# Reshaping a minibinder against a bacterial cytochrome c domain

The target is a bacterial cytochrome c domain-containing protein, with this sequence: MLRASTILCGFVLLAGPAAAQTARAPVQVDACAPCHGLDGIAKDVEVPHLAGQNVVYLLNQLKAFRTGKRPHKEMRYMSRHMTEQDFEALAEYYASLPRS

The starting design is an 80-residue minibinder: SPVTEERYFRVMGTMYKMMMKILAEAKKGITPEVREKAEILLRKLKYLRKNVEVGDVSPEVRERLLSMIDEYEETIRKNA

The two are predicted to dock like this:
Amino acid sequence: MLRASTILCGFVLLAGPAAAQTARAPVQVDACAPCHGLDGIAKDVEVPHLAGQNVVYLLNQLKAFRTGKRPHKEMRYMSRHMTEQDFEALAEYYASLPRS
Amino acid sequence: SPVTEERYFRVMGTMYKMMMKILAEAKKGITPEVREKAEILLRKLKYLRKNVEVGDVSPEVRERLLSMIDEYEETIRKNA
Repeated sequence: MLRASTILCGFVLLAGPAAAQTARAPVQVDACAPCHGLDGIAKDVEVPHLAGQNVVYLLNQLKAFRTGKRPHKEMRYMSRHMTEQDFEALAEYYASLPRS
Repeated sequence: SPVTEERYFRVMGTMYKMMMKILAEAKKGITPEVREKAEILLRKLKYLRKNVEVGDVSPEVRERLLSMIDEYEETIRKNA
């Protein structure tokens, strides 16, 4: 009267993909990364690195591009509809990245 | 790395959306503004290619990403 065949239910733990924990990046980062690199390290001499730059500097440059105080056609185009809150989030994100 | 590969495909999605908006505008008329947007996107794809060439991705994913970039560049040049 004892049939305890505990079939070891093979627990296939799919360790989820090592996570998608880049998700704290502002949504706009996907538009910046083509030029500035996924890690904020640009791969072309014409494009500045952003990783580890001073947060106030980054914020001021984004504002200057938007107003045209710092002339740059592409960066003005990229920044023209961003809010100051967007700039703060981008500046904080890139400033937090390690310089490689 | 799988994280880096996921990010590249997400970036490709953003490039695709930008391209589709430009192409929709171009169907209504190829204005100087449409051409400027197309040129900016082509420059983004140029820089994205350089990142993909040295990115931490498998050879198979790299080839796939580069092929997608080629397709996007061709589509933009042909239609805008």

The site on the target combines a helical stretch from Asp30 to Cys35, loop residues from Gly37 to Val47, and a second helical patch made of Lys73, Glu74, Tyr77 and Met78. The binder faces it with its first two helices. Each step tries one swap in the running best, the leading binder design at that point. All structures and binding outcomes here are a computer model's predictions, and none has been measured.

Step 1. Tyr8→Trp changes a first-helix residue that rests against the target's Leu38. When the variant is compared with the starting design, its predicted binding is judged better, and it becomes the running best. Trp8 touches target Ala33 as well as Leu38, and binder Arg7 gains a hydrogen bond to target Tyr93. The larger ring probably covers this nonpolar patch more fully.

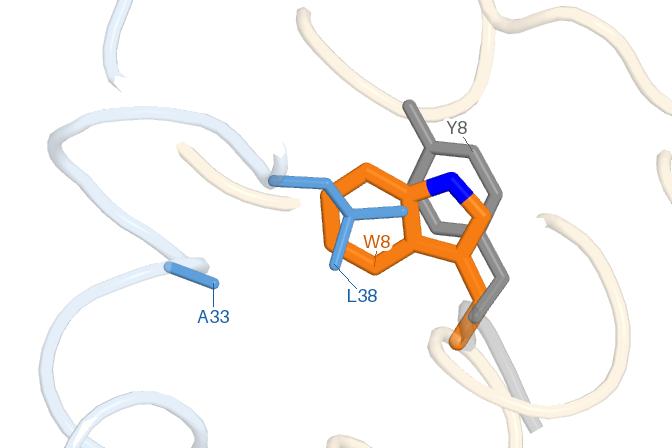
Tyr8→Trp beside target Ala33 and Leu38, with the old side chain in gray, the new one in orange and target residues in blue. Only one of the repeated predictions is pictured each time, with dashes for its possible hydrogen bonds; the discussion ignores those that don't recur across predictions.

Step 2. Glu36→Asp shortens a second-helix acid that only grazes the target's Lys73. With this swap, affinity is expected to stay about where it is, and Glu36 remains. Asp36 forms a salt bridge, a pairing of opposite charges, with that lysine. Such pairs may gain little where water competes for both partners.

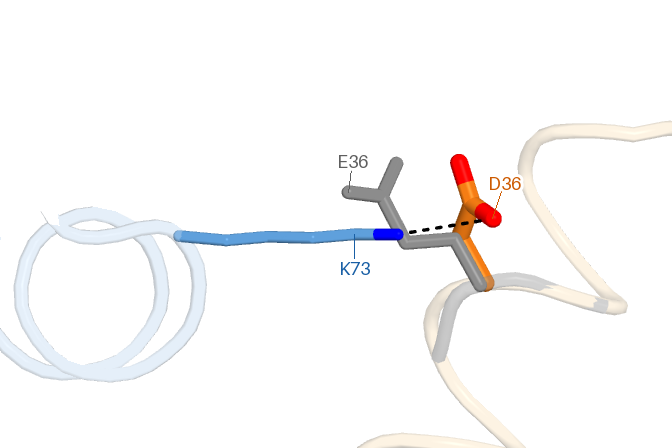
Glu36→Asp next to target Lys73.

Step 3. Thr4→Met lengthens a residue early in the first helix that makes only glancing contact with the target's Leu38. Introducing it lowers the predicted affinity, so it is dropped. Met4 reaches target Thr22 and Leu38, while binder Arg7 loses its hydrogen bonds to the target. The longer side chain may make its contacts at the cost of how this end of the helix sits.

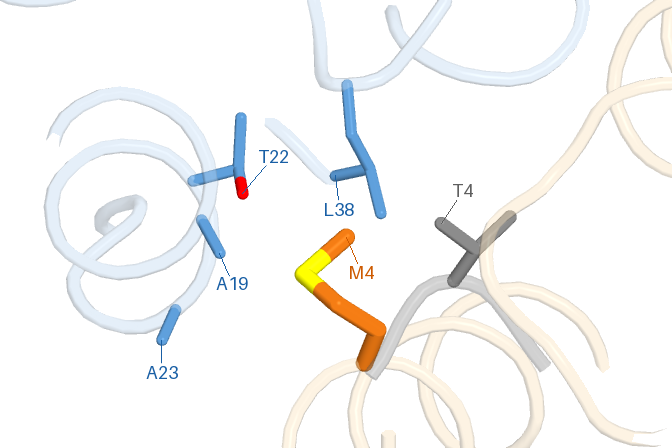
Thr4→Met with target Ala19, Thr22, Ala23 and Leu38.

Step 4. Lys37→Leu removes a second-helix charge that lies against the target's Tyr77 and near its similarly charged Arg80. Set against the running best, the variant ranks about equally for predicted binding, and Lys37 stays. Leucine keeps the tyrosine contact, which suggests that this contact needs no charge and that the repulsion costs little.

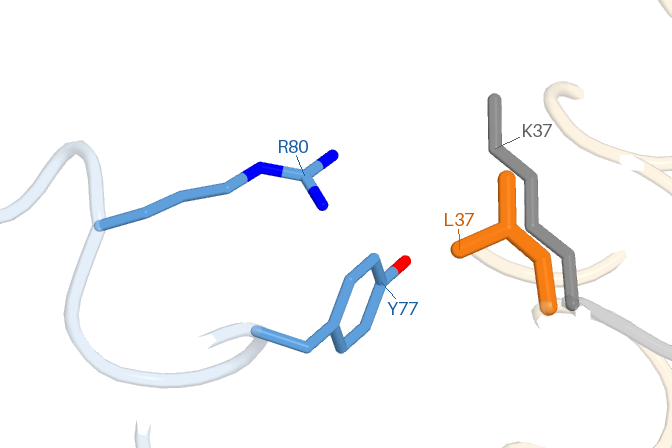
Lys37→Leu near target Tyr77 and Arg80.

Step 5. Arg7→Trp replaces a first-helix residue that leans on the target's Leu38 and hydrogen-bonds to both that residue's backbone and target Tyr93. By the model's reckoning, the variant is a far weaker binder than the running best, and it is discarded. The model cannot place it reliably on the target, so there are no new contacts to interpret. A rigid, bulky ring may not fit where a flexible, charged chain does.

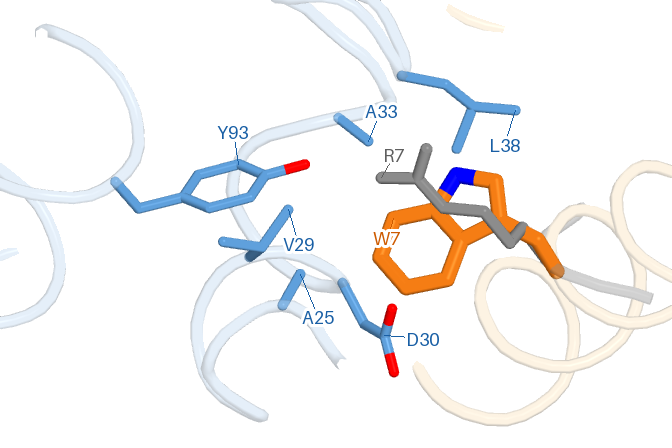
Arg7→Trp, laid onto the earlier design's pose, with target residues including Asp30, Leu38 and Tyr93.

Step 6. Val11→Ile adds a carbon to a first-helix residue nestled against the target's Asp30 and Pro34. Its computed binding is judged worse than that of the running best, so Val11 stays. Isoleucine touches the same partners, but binder Thr14 loses target Asp30, and binder Arg7 moves its hydrogen bonds to the backbone of target Ala25 and Pro26. The extra bulk plausibly nudges the helix out of position.

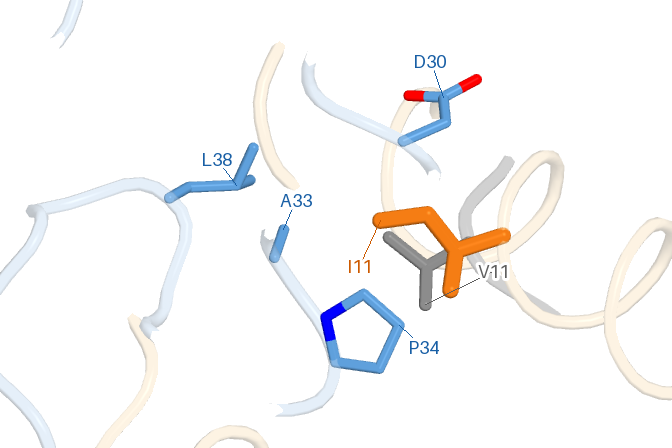
Val11→Ile with target Asp30, Ala33, Pro34 and Leu38.

Step 7. Trp8→Phe puts a smaller ring where the binder meets the target's Ala33 and Leu38. With this swap, affinity is predicted to fall sharply, and Trp8 is retained. Phe8 reaches only Leu38, and binder Arg7 loses its bond to target Tyr93. Reduced coverage of the patch is a likely contributor, although the contacts do not explain why the drop is so large.

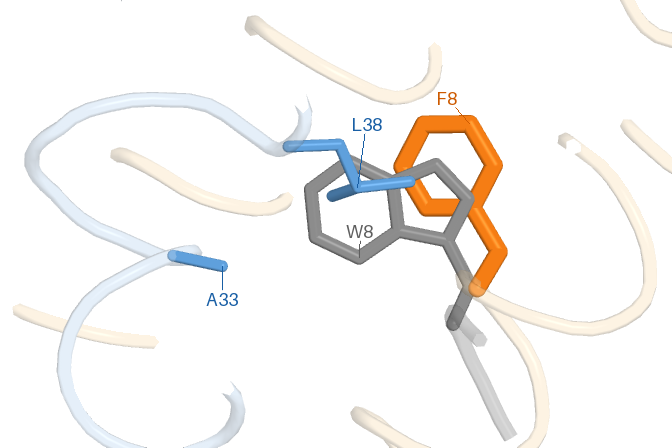
Trp8→Phe beside target Ala33 and Leu38.

Step 8. Lys44→Met alters a second-helix residue that hydrogen-bonds to the backbone of target Ala31 and lies against target Pro34, Cys35 and Met78. Introducing it raises the predicted affinity, and the running best now carries Trp8 and Met44. Methionine gives up the hydrogen bond but keeps the other contacts, while binder Met18 comes to touch target Tyr77 and Met78. These surroundings are largely nonpolar, so a neutral chain probably avoids the cost of stripping water from a charge.

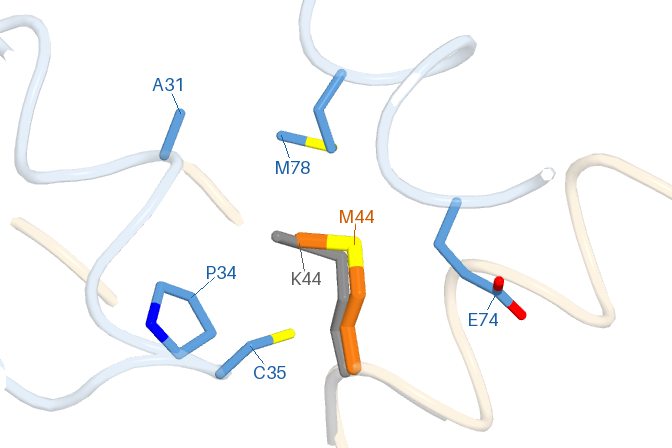
Lys44→Met among target Ala31, Pro34, Cys35, Glu74 and Met78.

Step 9. Val11→His places a polar ring at the position that meets the target's Asp30 and Pro34. Compared with the running best, the variant ranks lower for predicted binding and is set aside. His11 additionally touches target Ala33, but binder Trp8 loses target Leu38, and binder Thr14 loses target Asp30 and Ala31. As with isoleucine, a larger residue here seems to lever its neighbors away.

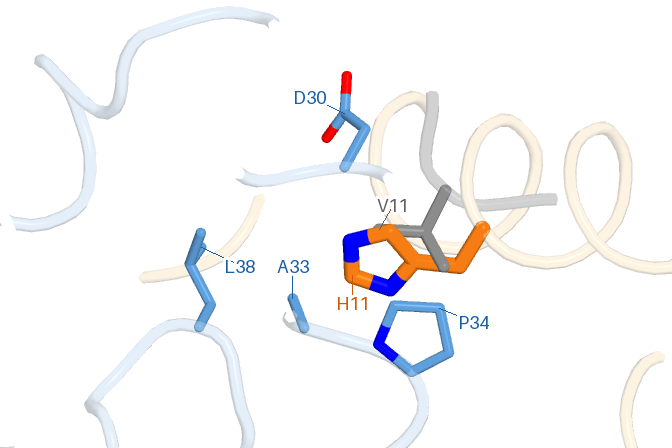
Val11→His with target Asp30, Ala33, Pro34 and Leu38.

Step 10. Thr14→Lys brings a positive charge to a first-helix position touching the target's Asp30 and Ala31. The model rates the variant a weaker binder than the running best, so Thr14 stays. Lysine keeps both contacts but forms no salt bridge with the aspartate, and binder Val3 and Arg7 pick up target Ala23 and Ala25, respectively. The long chain may shift the helix without earning anything from its charge.

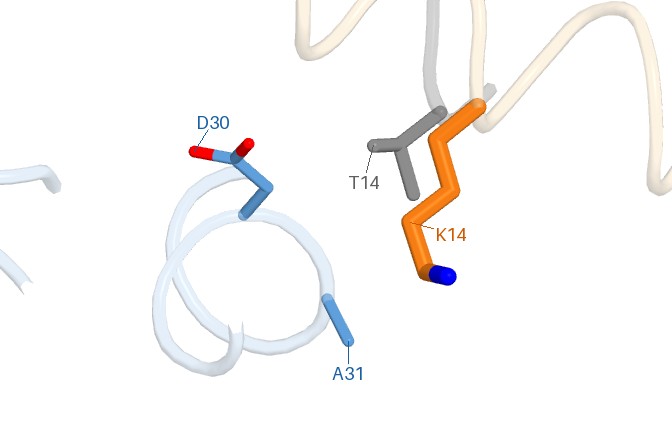
Thr14→Lys beside target Asp30 and Ala31.

Step 11. Arg7→Lys exchanges one positive residue for another where the binder touches target Leu38 and hydrogen-bonds to its backbone and to target Tyr93. Weighed against the running best, the variant's modelled binding is judged better, and Lys7 is carried forward with Trp8 and Met44. Lysine still rests on Leu38 but makes neither hydrogen bond, so its contacts do not readily explain the gain. A slimmer, flexible chain may be easier to accommodate than either arginine or tryptophan.

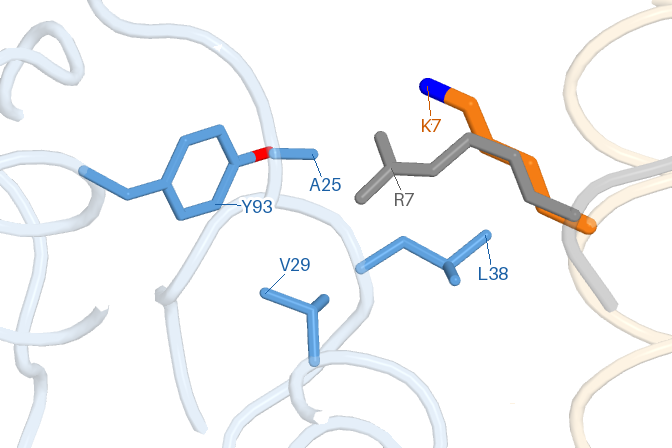
Arg7→Lys with target Ala25, Val29, Leu38 and Tyr93.

Step 12. Trp8→Tyr restores the starting residue at a position that now touches only the target's Leu38. With this reversal, affinity is expected to decrease, so Trp8 remains. Tyrosine touches the same leucine, and no other contacts change. The preference for tryptophan thus seems not to depend on reaching target Ala33, and may come from its broader surface.

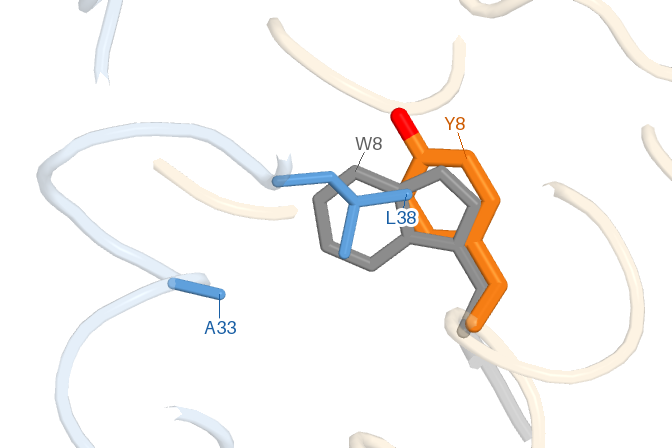
Trp8→Tyr beside target Ala33 and Leu38.

Step 13. Asn51→Thr changes a second-helix residue that hydrogen-bonds to the backbone of target Pro34 and Cys35 and touches target Lys43. Introducing it lowers the computed affinity, and it is not kept. Threonine loses the bond to Cys35, and binder Met44 parts from target Pro34. Asparagine's longer amide probably spans backbone groups that a short hydroxyl side chain cannot reach together.

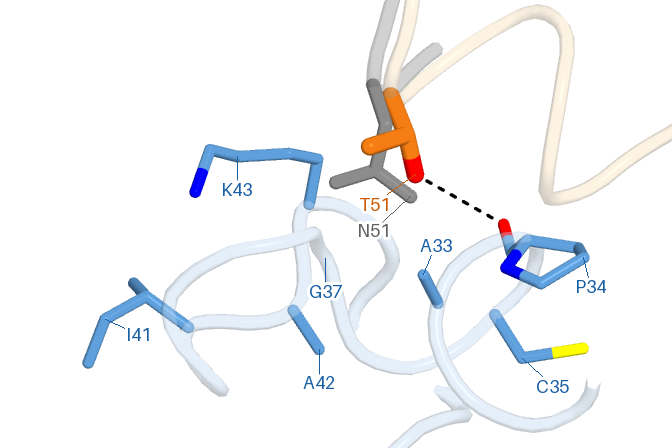
Asn51→Thr with target residues including Pro34, Cys35 and Lys43.

Step 14. Leu48→Val shortens a second-helix residue that sits against the target's Pro34 and shares a backbone-to-backbone hydrogen bond with it. Benchmarked against the running best, the variant ranks far lower for predicted binding, so Leu48 stays. Valine still touches the proline, but the hydrogen bond disappears, and binder Val11 loses target Asp30. Because valine branches close to the backbone and suits helices less well, it may distort the fit around the proline.

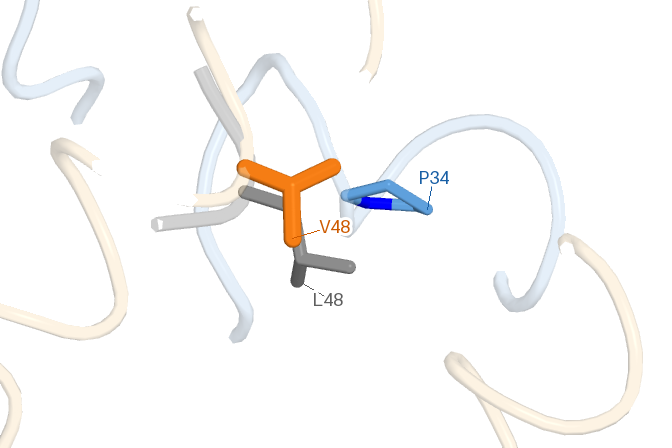
Leu48→Val against target Pro34.

Step 15. Tyr47→Arg replaces a second-helix ring that contacts the target's Cys35, Asp44, Glu46 and Val47 and hydrogen-bonds to that glutamate. By the model's estimate, the variant binds about as well as the running best, which keeps Tyr47. Arginine forms salt bridges with target Asp44, Glu46 and Glu74, while binder Lys46 loses its own bridge to target Glu46. The new charge pairs may simply balance the interactions given up.

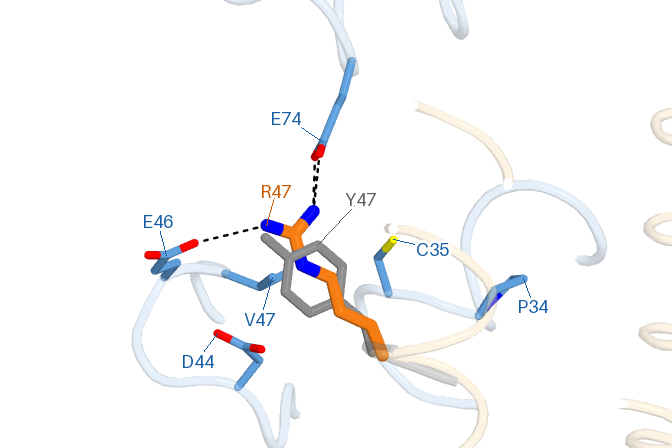
Tyr47→Arg with target residues including Cys35, Asp44, Glu46, Val47 and Glu74.

Step 16. Val54→Glu puts an acid at a position late in the second helix that touches the target's Lys43. Its predicted binding is judged roughly equivalent to that of the running best, and Val54 stays. Glutamate touches the lysine without forming a salt bridge, though binder Lys50 and Asn51 gain interactions with that same residue. This position may be tolerant because it lies at the edge of the site.

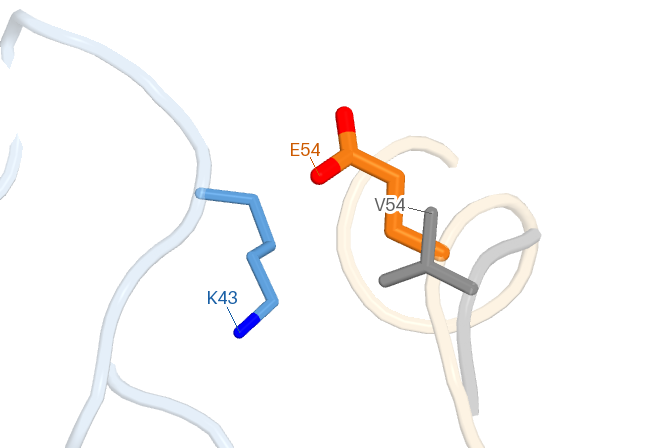
Val54→Glu next to target Lys43.

Step 17. Ile40→Trp enlarges a second-helix residue lying against the target's Glu74 and Tyr77. With this swap, affinity is predicted to drop steeply, and Ile40 is retained. Tryptophan also reaches target Met78, but binder Met18 loses its contact there, and binder Lys46 loses its salt bridge to target Glu46. The ring probably crowds a space that is already filled.

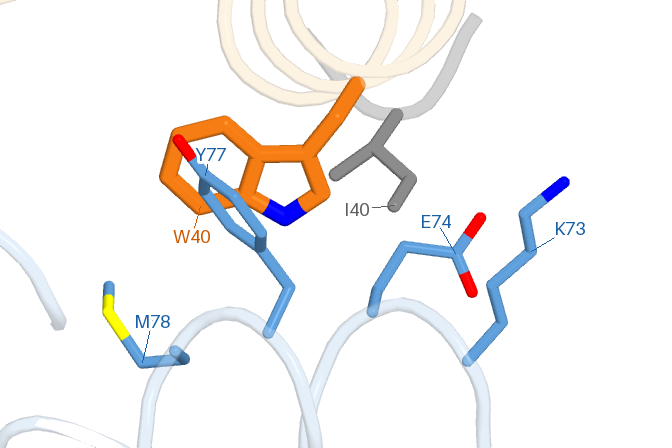
Ile40→Trp with target Lys73, Glu74, Tyr77 and Met78.

The overall best design carries Arg7→Lys, Tyr8→Trp and Lys44→Met. Its predicted binding is far better than that of the starting design, and the model is confident of its interface.

Its sequence is: SPVTEEKWFRVMGTMYKMMMKILAEAKKGITPEVREKAEILLRMLKYLRKNVEVGDVSPEVRERLLSMIDEYEETIRKNA

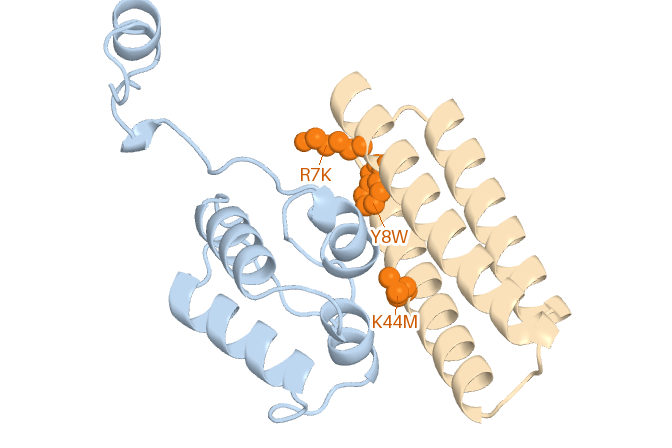
The whole final complex, with the target in pale blue, the binder in pale orange and the side chains that differ from the start as orange spheres.

The predictions favor a binder that fits closely around the target's Pro34 and covers the nonpolar surface on either side. On the binder's first helix, that means a broad tryptophan at position 8 and a flexible lysine at 7 against target Leu38, with compact residues at 11 and 14 facing target Asp30. On the second helix, it means a neutral methionine at 44 against target Pro34, Cys35 and Met78, leucine at 48 on the proline, asparagine at 51 to bond with the target's backbone, and a moderately sized isoleucine at 40.

The predictions disfavor added bulk at binder positions 4, 7, 11, 14 and 40, smaller rings at 8, and short, branched replacements at 48 and 51. Binder positions 36, 37, 47 and 54 tolerate the swaps tried, but even new salt bridges at 36 and 47 bring no clear predicted gain. Against this target, a new contact is best weighed against what it displaces elsewhere in the interface.